User: A cysteine from a heme-attachment motif lies in this site on cytochrome c oxidase, cbb3-type, subunit III, from Mesorhizobium.

The target sequence, possibly a single domain, is: MLAATALALLISGQLGNTADGKAAFESACGACHKKDGMGVAGLAPPLARADWAKSADPAMRTYLPLVVLNGISGKIVAGGKTFMSAMPPQKQHSDEELAAIAAYVVGTLNPPPAGWTDYTTAEIATLRTEKTDRKALLELRGKLVE

The starting minibinder is: SKKEIKELEKLLKEMEKLVKEKGGNVYALQYQRVAKYTFEIYKKKEEGEDDDDDDDGEYNFENVSNTMKILIKLAKEQ

Predicted complex (target, then binder):
Amino acid sequence: MLAATALALLISGQLGNTADGKAAFESACGACHKKDGMGVAGLAPPLARADWAKSADPAMRTYLPLVVLNGISGKIVAGGKTFMSAMPPQKQHSDEELAAIAAYVVGTLNPPPAGWTDYTTAEIATLRTEKTDRKALLELRGKLVE
Amino acid sequence: SKKEIKELEKLLKEMEKLVKEKGGNVYALQYQRVAKYTFEIYKKKEEGEDDDDDDDGEYNFENVSNTMKILIKLAKEQ
Repeated sequence: MLAATALALLISGQLGNTADGKAAFESACGACHKKDGMGVAGLAPPLARADWAKSADPAMRTYLPLVVLNGISGKIVAGGKTFMSAMPPQKQHSDEELAAIAAYVVGTLNPPPAGWTDYTTAEIATLRTEKTDRKALLELRGKLVE
Repeated sequence: SKKEIKELEKLLKEMEKLVKEKGGNVYALQYQRVAKYTFEIYKKKEEGEDDDDDDDGEYNFENVSNTMKILIKLAKEQ
């Protein structure tokens, strides 16, 4: 019951958030990452079947929201390919919208990790207050793609 | 160089024209925003402003120009 309840909440949250998260993702991210999340060669790395999204490391949970909130620029190597990233900070998203986008990316565009739960708005609000820079984001990414 | 900055400004003007032609299409506006952001990073580097220059050596004219041209192509497809 408890395990089934937790999984049902994740599934229900993802299904409900998938409908809202898909639209929000397409509107906010789809220009550069495309609606299917496959990205644009040389410009925007894929968010679907992404190399960092397979990781069981706890940094996976913070990486995506922090990149969206703070942006990341310069060279990124993803899947053995080089991208010249110029993603501006995206702090204009409400905590609810960002949680829905992130849940869609992790849960629908990728297989979610075992035990995955949807982001909470409180969690996003906390991450929004974190100061980070390119070096810190690359360190998080390094934990995920090793 | 100032010559390279002028060339990038021409690309930004082309993007501005495309955004107007697309009626302010949401995706076209986002491509313009990224193009402006990319230009500002390059411009700060070329003007010698203090910046964290880890692997920003890849923000040379060729890479920035190519990035902006990709964004223009994407805007044209809208």

How are its mutants judged?

Advisor: Structures and binding changes are all computed, with nothing measured at the bench. Each mutant is compared with the parent sequence, the best so far, and replaces it only by ranking higher.

User: What does Y27I/Y37V/T38W do in the binder's second helix?

Advisor: It ranks lower. The model cannot place it reliably, so no contacts explain why. In the parent sequence, Tyr27 lies against target Gly30 and Ala31, and Tyr37 spans target Ala86 to Pro89.

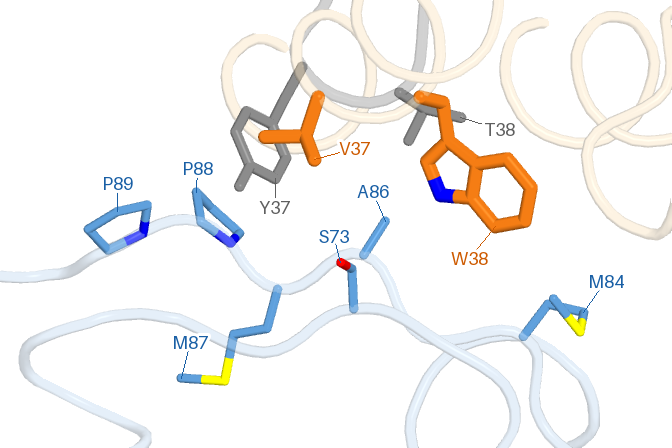
Y37V and T38W near target Ala86 to Pro89, with old side chains gray, new ones orange and target residues blue. In every panel, a dashed line is a polar contact in that particular model; the description keeps to bonds found in a majority of the models.

User: And N63Q/L71I/L74F, in the third helix?

Advisor: Predicted binding is reduced. Gln63 and Ile71 retain the contacts with target Met84 and Leu43, and Phe74 settles against target Val40. Binder loop contacts loosen, but no single substitution can be blamed.

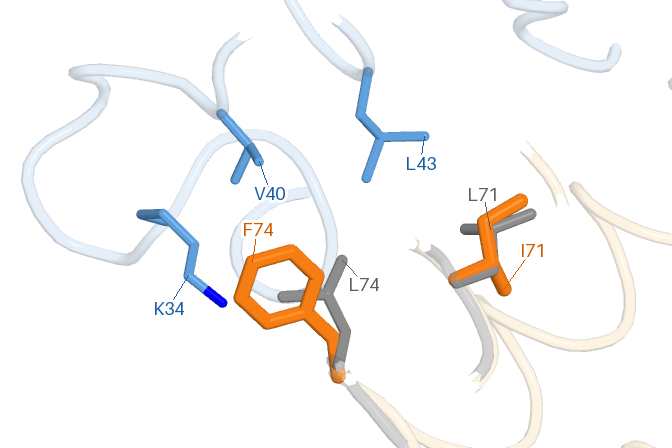
L74F and L71I beside target Lys34, Val40 and Leu43.

User: What about V34T?

Advisor: Predicted binding is unchanged. Valine rests on target Ala86 and Pro88, while the more polar threonine only grazes them, suggesting that this packing contributes little.

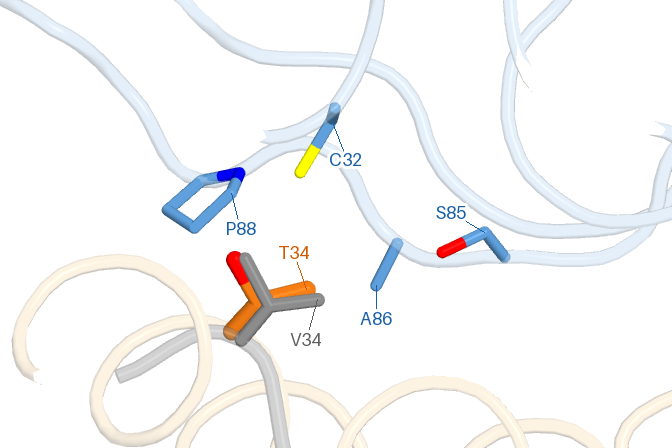
V34T beside target Cys32, Ala86 and Pro88.

User: How does Y27Q/Y31F/L74V fare?

Advisor: It comes out behind in the prediction. Binder positions 27 and 31 lose their hydrogen bonds to the backbone of target Glu26 and Ala31, and Gln30 loses its hold too. Position 74 remains marginal.

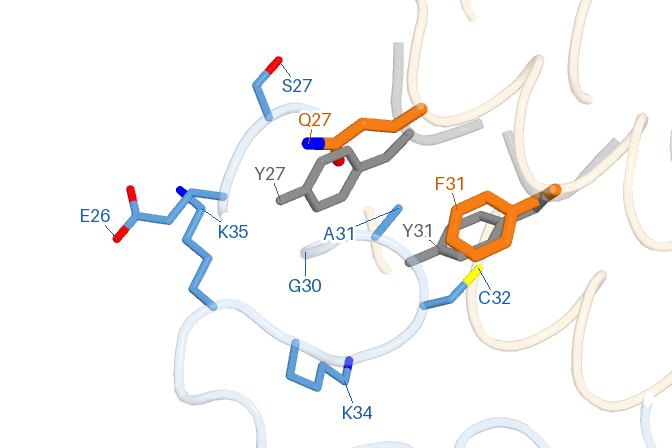
Y27Q and Y31F near target Glu26, Ala31 and Cys32.

User: And E58R/T67F/L71F?

Advisor: It ranks about level. Phe67 gains packing against target Leu43, Met84 and Ser85, but Phe71 leaves target Leu43, and Arg58, in the loop, leaves target Lys75. These may cancel out.

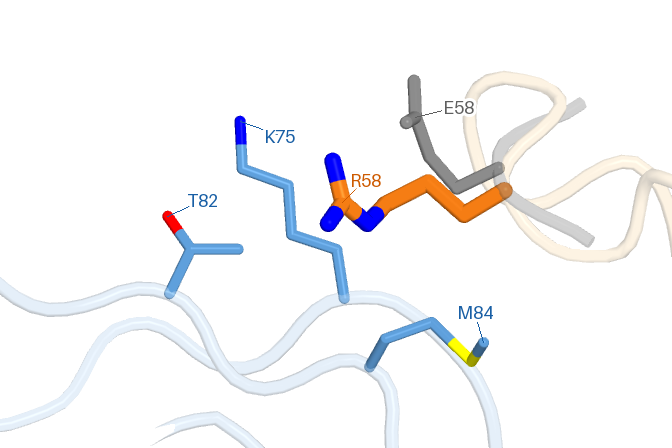
E58R beside target Lys75, Thr82 and Met84.

User: What does D55T do in that loop?

Advisor: Predicted binding holds steady. Threonine leans on target Arg134, which aspartate only brushed, with no evident benefit.

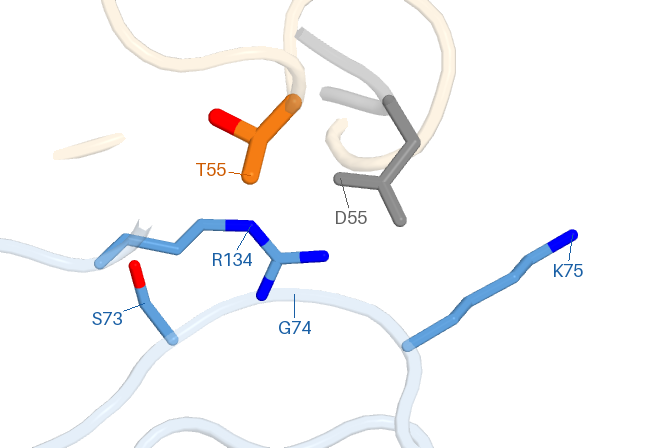
D55T near target Lys75 and Arg134.

User: And Y31F alone?

Advisor: The ranking hardly moves. Phenylalanine still covers target Ala31 and Cys32 without tyrosine's backbone hydrogen bond, so the hydroxyl seems dispensable here.

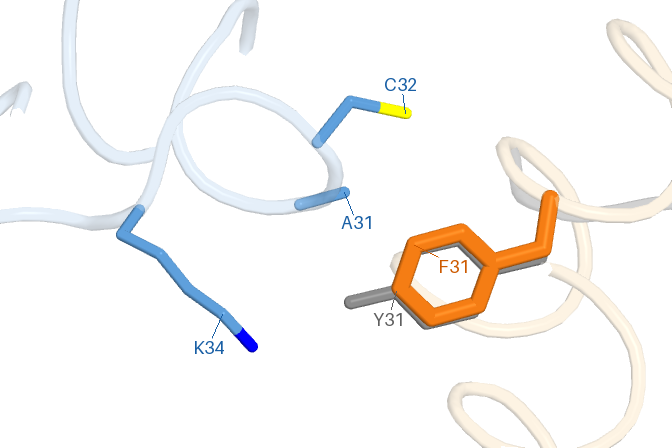
Y31F beside target Ala31, Cys32 and Lys34.

User: What about R33Y/D55N/Y59S?

Advisor: It comes out even in the prediction. In the loop, Ser59 gives up tyrosine's packing and backbone bonds around target Gly74, and Asn55 stays peripheral. Tyr33 may compensate by covering target Pro88 and hydrogen bonding to the Pro89 backbone.

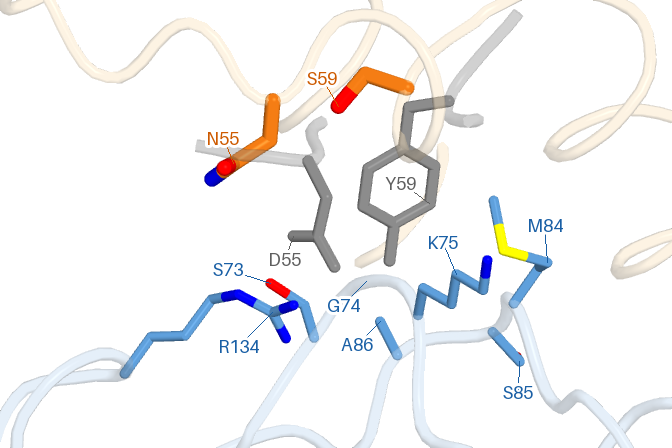
Y59S and D55N near target Gly74, Ser85 and Arg134.

User: And Y59M?

Advisor: Predicted binding is improved, making this the parent sequence. Methionine keeps the packing on target Gly74 but drops the backbone bonds to target Gly74 and Ser85. Binder Gly57 and Tyr31 gain hydrogen bonds to target Lys75 and Lys34, so a flexible, nonpolar side chain may let the interface settle better.

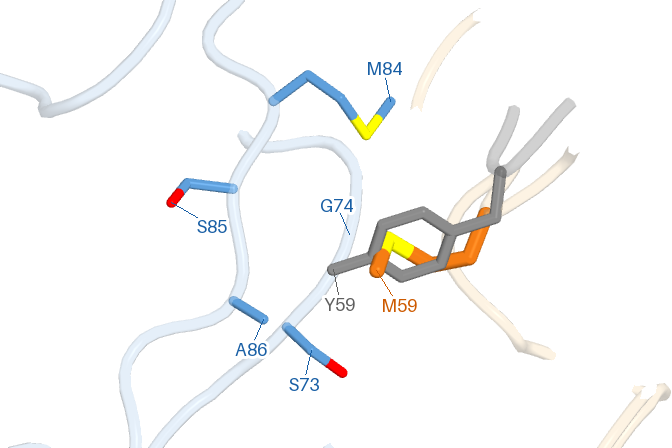
Y59M beside target Gly74, Met84 and Ser85.

User: What does R33Y/V34T/T38N do?

Advisor: It ranks higher and is carried forward. Tyr33 trades arginine's bond to target Gln90 for packing on Pro88, keeping the bond to the Pro89 backbone. Thr34 stays on target Pro88. Asn38 hydrogen bonds to the backbone of target Ala86, which threonine hardly reached. A ring suits proline and an amide suits exposed backbone, though neither is tested separately.

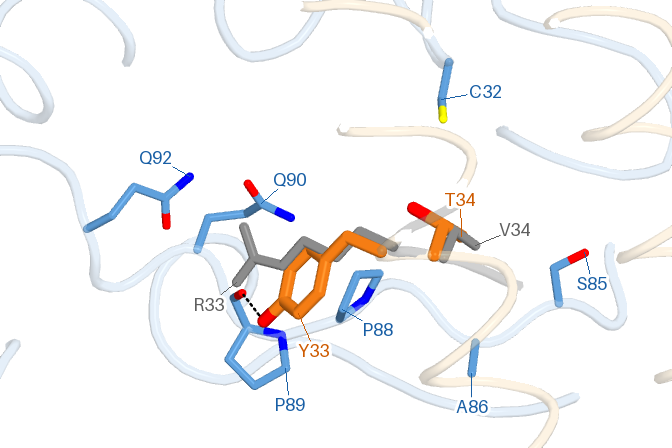
R33Y and V34T beside target Pro88, Pro89 and Gln90.

User: How does Y37R fare?

Advisor: Predicted binding is far weaker. Arginine touches target Pro88 and bonds to the Pro89 backbone, but abandons Ala86 and Met87. The binder shifts, and its Tyr33 leaves target Pro88. Tyrosine's broad ring probably anchors the helix on this largely nonpolar stretch.

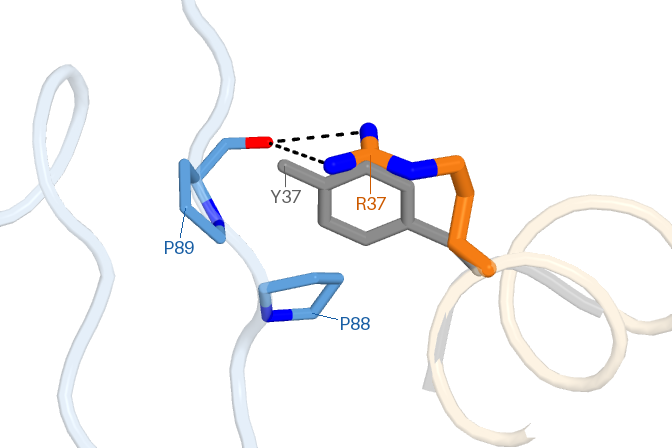
Y37R beside target Pro88 and Pro89, with the old binder laid onto the new pose.

User: And I5E/D55Y/M59F?

Advisor: It comes out ahead in the prediction and becomes the parent sequence. Phe59 lies on target Ser73, Ser85 and Ala86, where methionine met Gly74, Ser85 and Ala86. Tyr55 loses aspartate's salt bridge to target Arg134, but binder Asp52 takes it over. Position 5, in the first helix, makes no lasting contact. The ring's fit is a plausible but unproven cause.

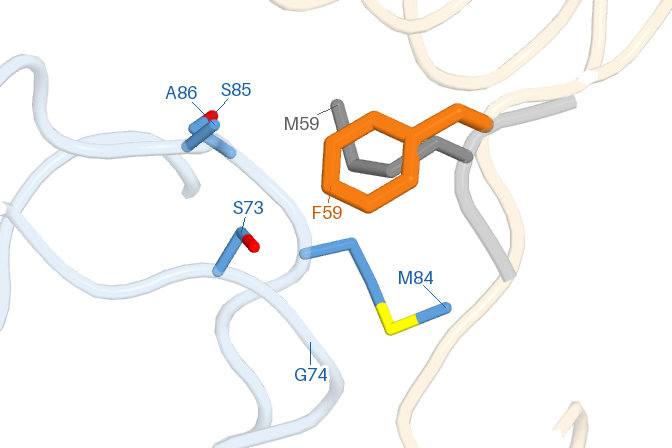
M59F beside target Ser73, Ser85 and Ala86.

User: What about Y37F/N38D/L71M?

Advisor: By the model, it is less likely to bind. Phe37 keeps most of tyrosine's contacts but loses target Met87, while Asp38 still bonds to target Ala86 and Met71 still meets target Leu43. Asp38 also bonds to target Ser85, whose bond with binder Thr67 disappears, as does the Asp52 salt bridge. The cause could be shared.

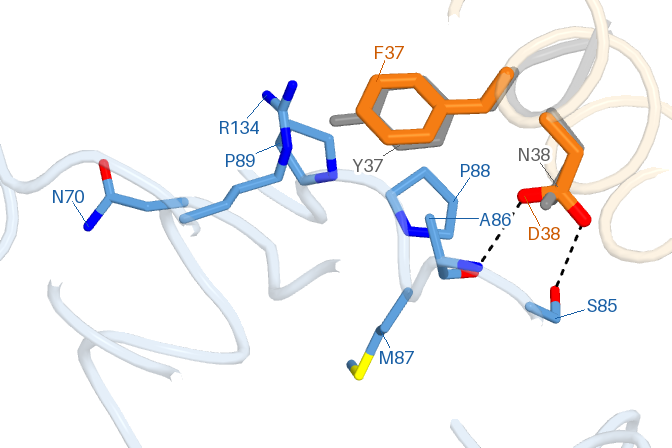
Y37F and N38D near target Ser85 to Pro89 and Arg134.

User: And Y37M/D56E/F59W?

Advisor: Predicted binding is weaker. Met37 reaches only Pro88 of the target stretch that tyrosine covered, again suggesting that breadth matters. Trp59 swaps target Ser85 for Gly74 and Met84, Glu56 has no stable partner, and the Asp52 salt bridge is lost.

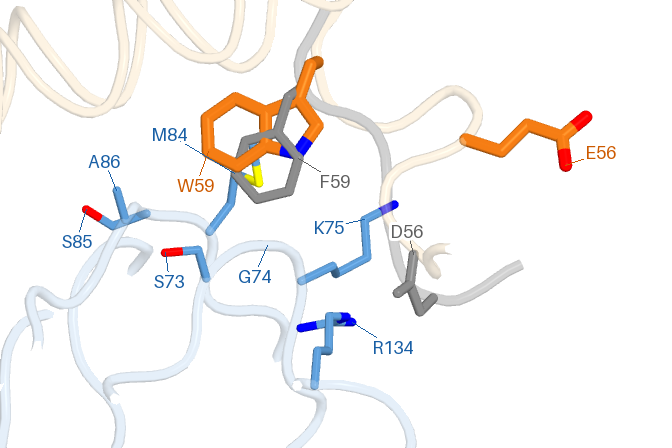
F59W and D56E near target Gly74, Met84 and Arg134.

User: What does Y31K/I70M/L71I do?

Advisor: It ranks far lower, with no dependable placement. The original side chains cover target Ala31, Cys32, Gly42 and Leu43. Lysine may suit that nonpolar surface poorly, but its effect is not isolated.

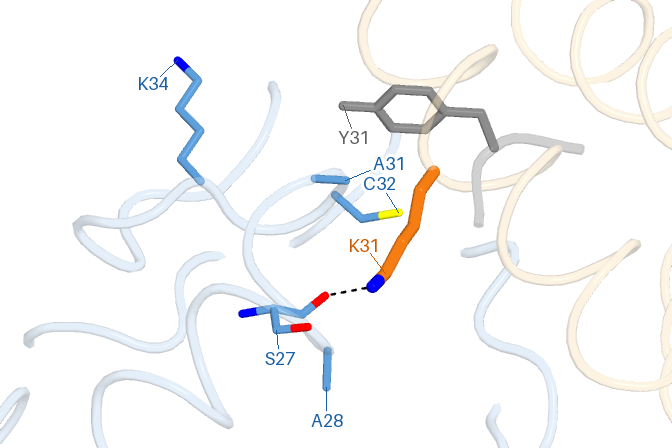
Y31K near target Ala31, Cys32 and Lys34.

User: And Y27D/D56P/G57V?

Advisor: Predicted binding is about the same. Asp27 keeps only the contact with target Ala31, and Val57 finds no partner. Pro56 gains packing on target Gly74 and Arg134, perhaps offsetting the losses.

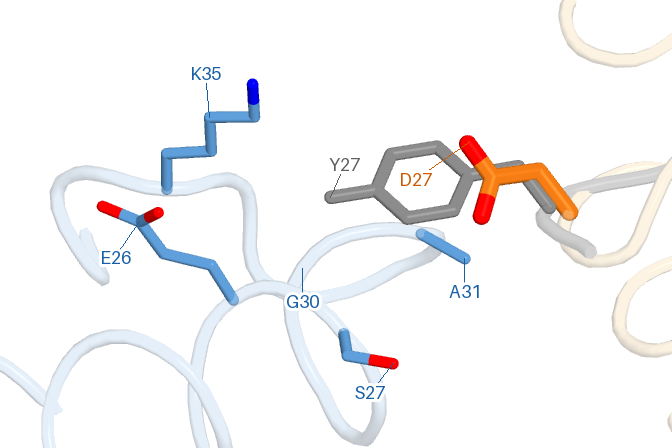
Y27D near target Glu26, Gly30 and Ala31.

User: How does Y27R fare?

Advisor: It falls behind in the prediction. Arginine bonds to the backbone of target Glu26 and Ser27 but packs only on Ala31, and binder Gln30 switches from target Gln90 to Ser27. Since the Asp27 mutant held level, losing the ring may not be the whole reason. Positive charge near target Lys35 could contribute.

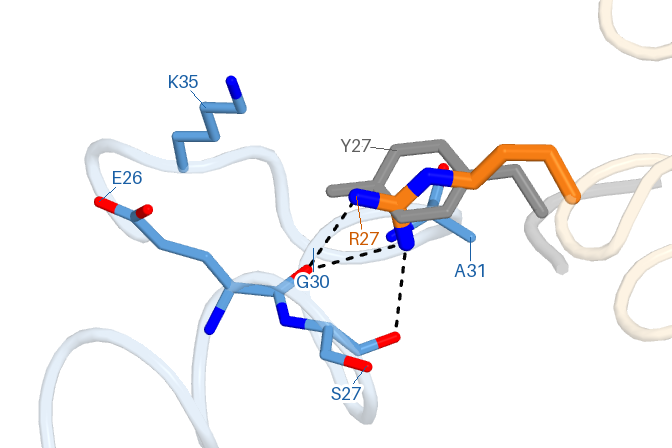
Y27R near target Glu26, Ser27 and Lys35.

User: And Y31F/Y33E/D56L?

Advisor: Predicted binding is greatly reduced, and the binder's placement is uncertain. Y31F alone was neutral in an earlier parent sequence and Asp56 hardly meets the target, so suspicion falls on removing Tyr33's ring from target Pro88, without proof.

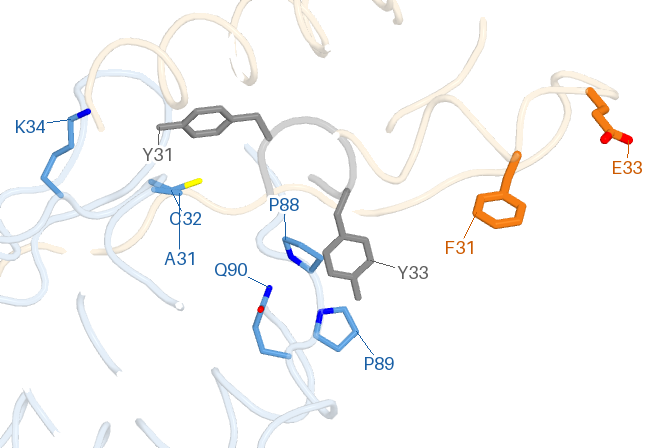
Y31F and Y33E near target Cys32 and Pro88, with the mutant laid onto the earlier design's pose.

User: Which design stands best overall?

Advisor: The one carrying I5E/R33Y/V34T/T38N/D55Y/Y59F. It ranks far above the start and its interface is confidently predicted, though real binding is unknown.

Its sequence is: SKKEEKELEKLLKEMEKLVKEKGGNVYALQYQYTAKYNFEIYKKKEEGEDDDDDYDGEFNFENVSNTMKILIKLAKEQ

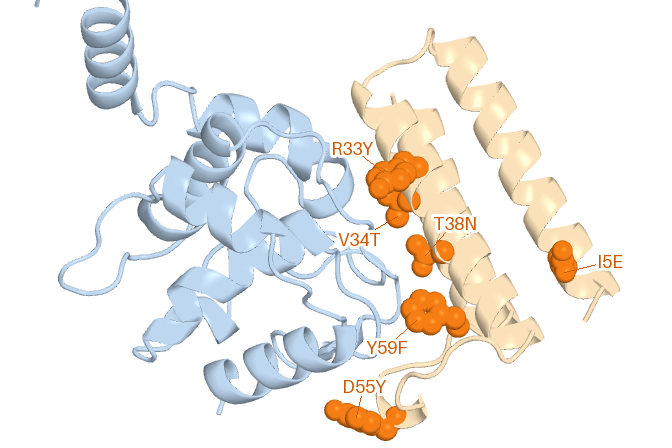
The final complex, with the target pale blue, the binder pale orange and side chains that differ from the start as orange spheres.

User: What does this target want from a binder?

Advisor: The predictions favor broad rings over the target's Ala86 to Pro89 stretch: Tyr37 most clearly, and probably Tyr33, with Asn38 bonding to the backbone nearby. Binder Tyr27 and a ring at 31 cover the target helix around Ala31 and Cys32. Position 59 does best with methionine or phenylalanine, and nonpolar Ile70 and Leu71 meet target Leu43. Binder Thr67 and Asp52 add polar links to target Ser85 and Arg134, although the salt bridge appears expendable.

The predictions disfavor arginine at binder position 27 and especially at 37, where every mutant that replaces tyrosine ranks lower. Lysine at 31 and glutamate at 33 also look risky, though both appear only alongside other substitutions.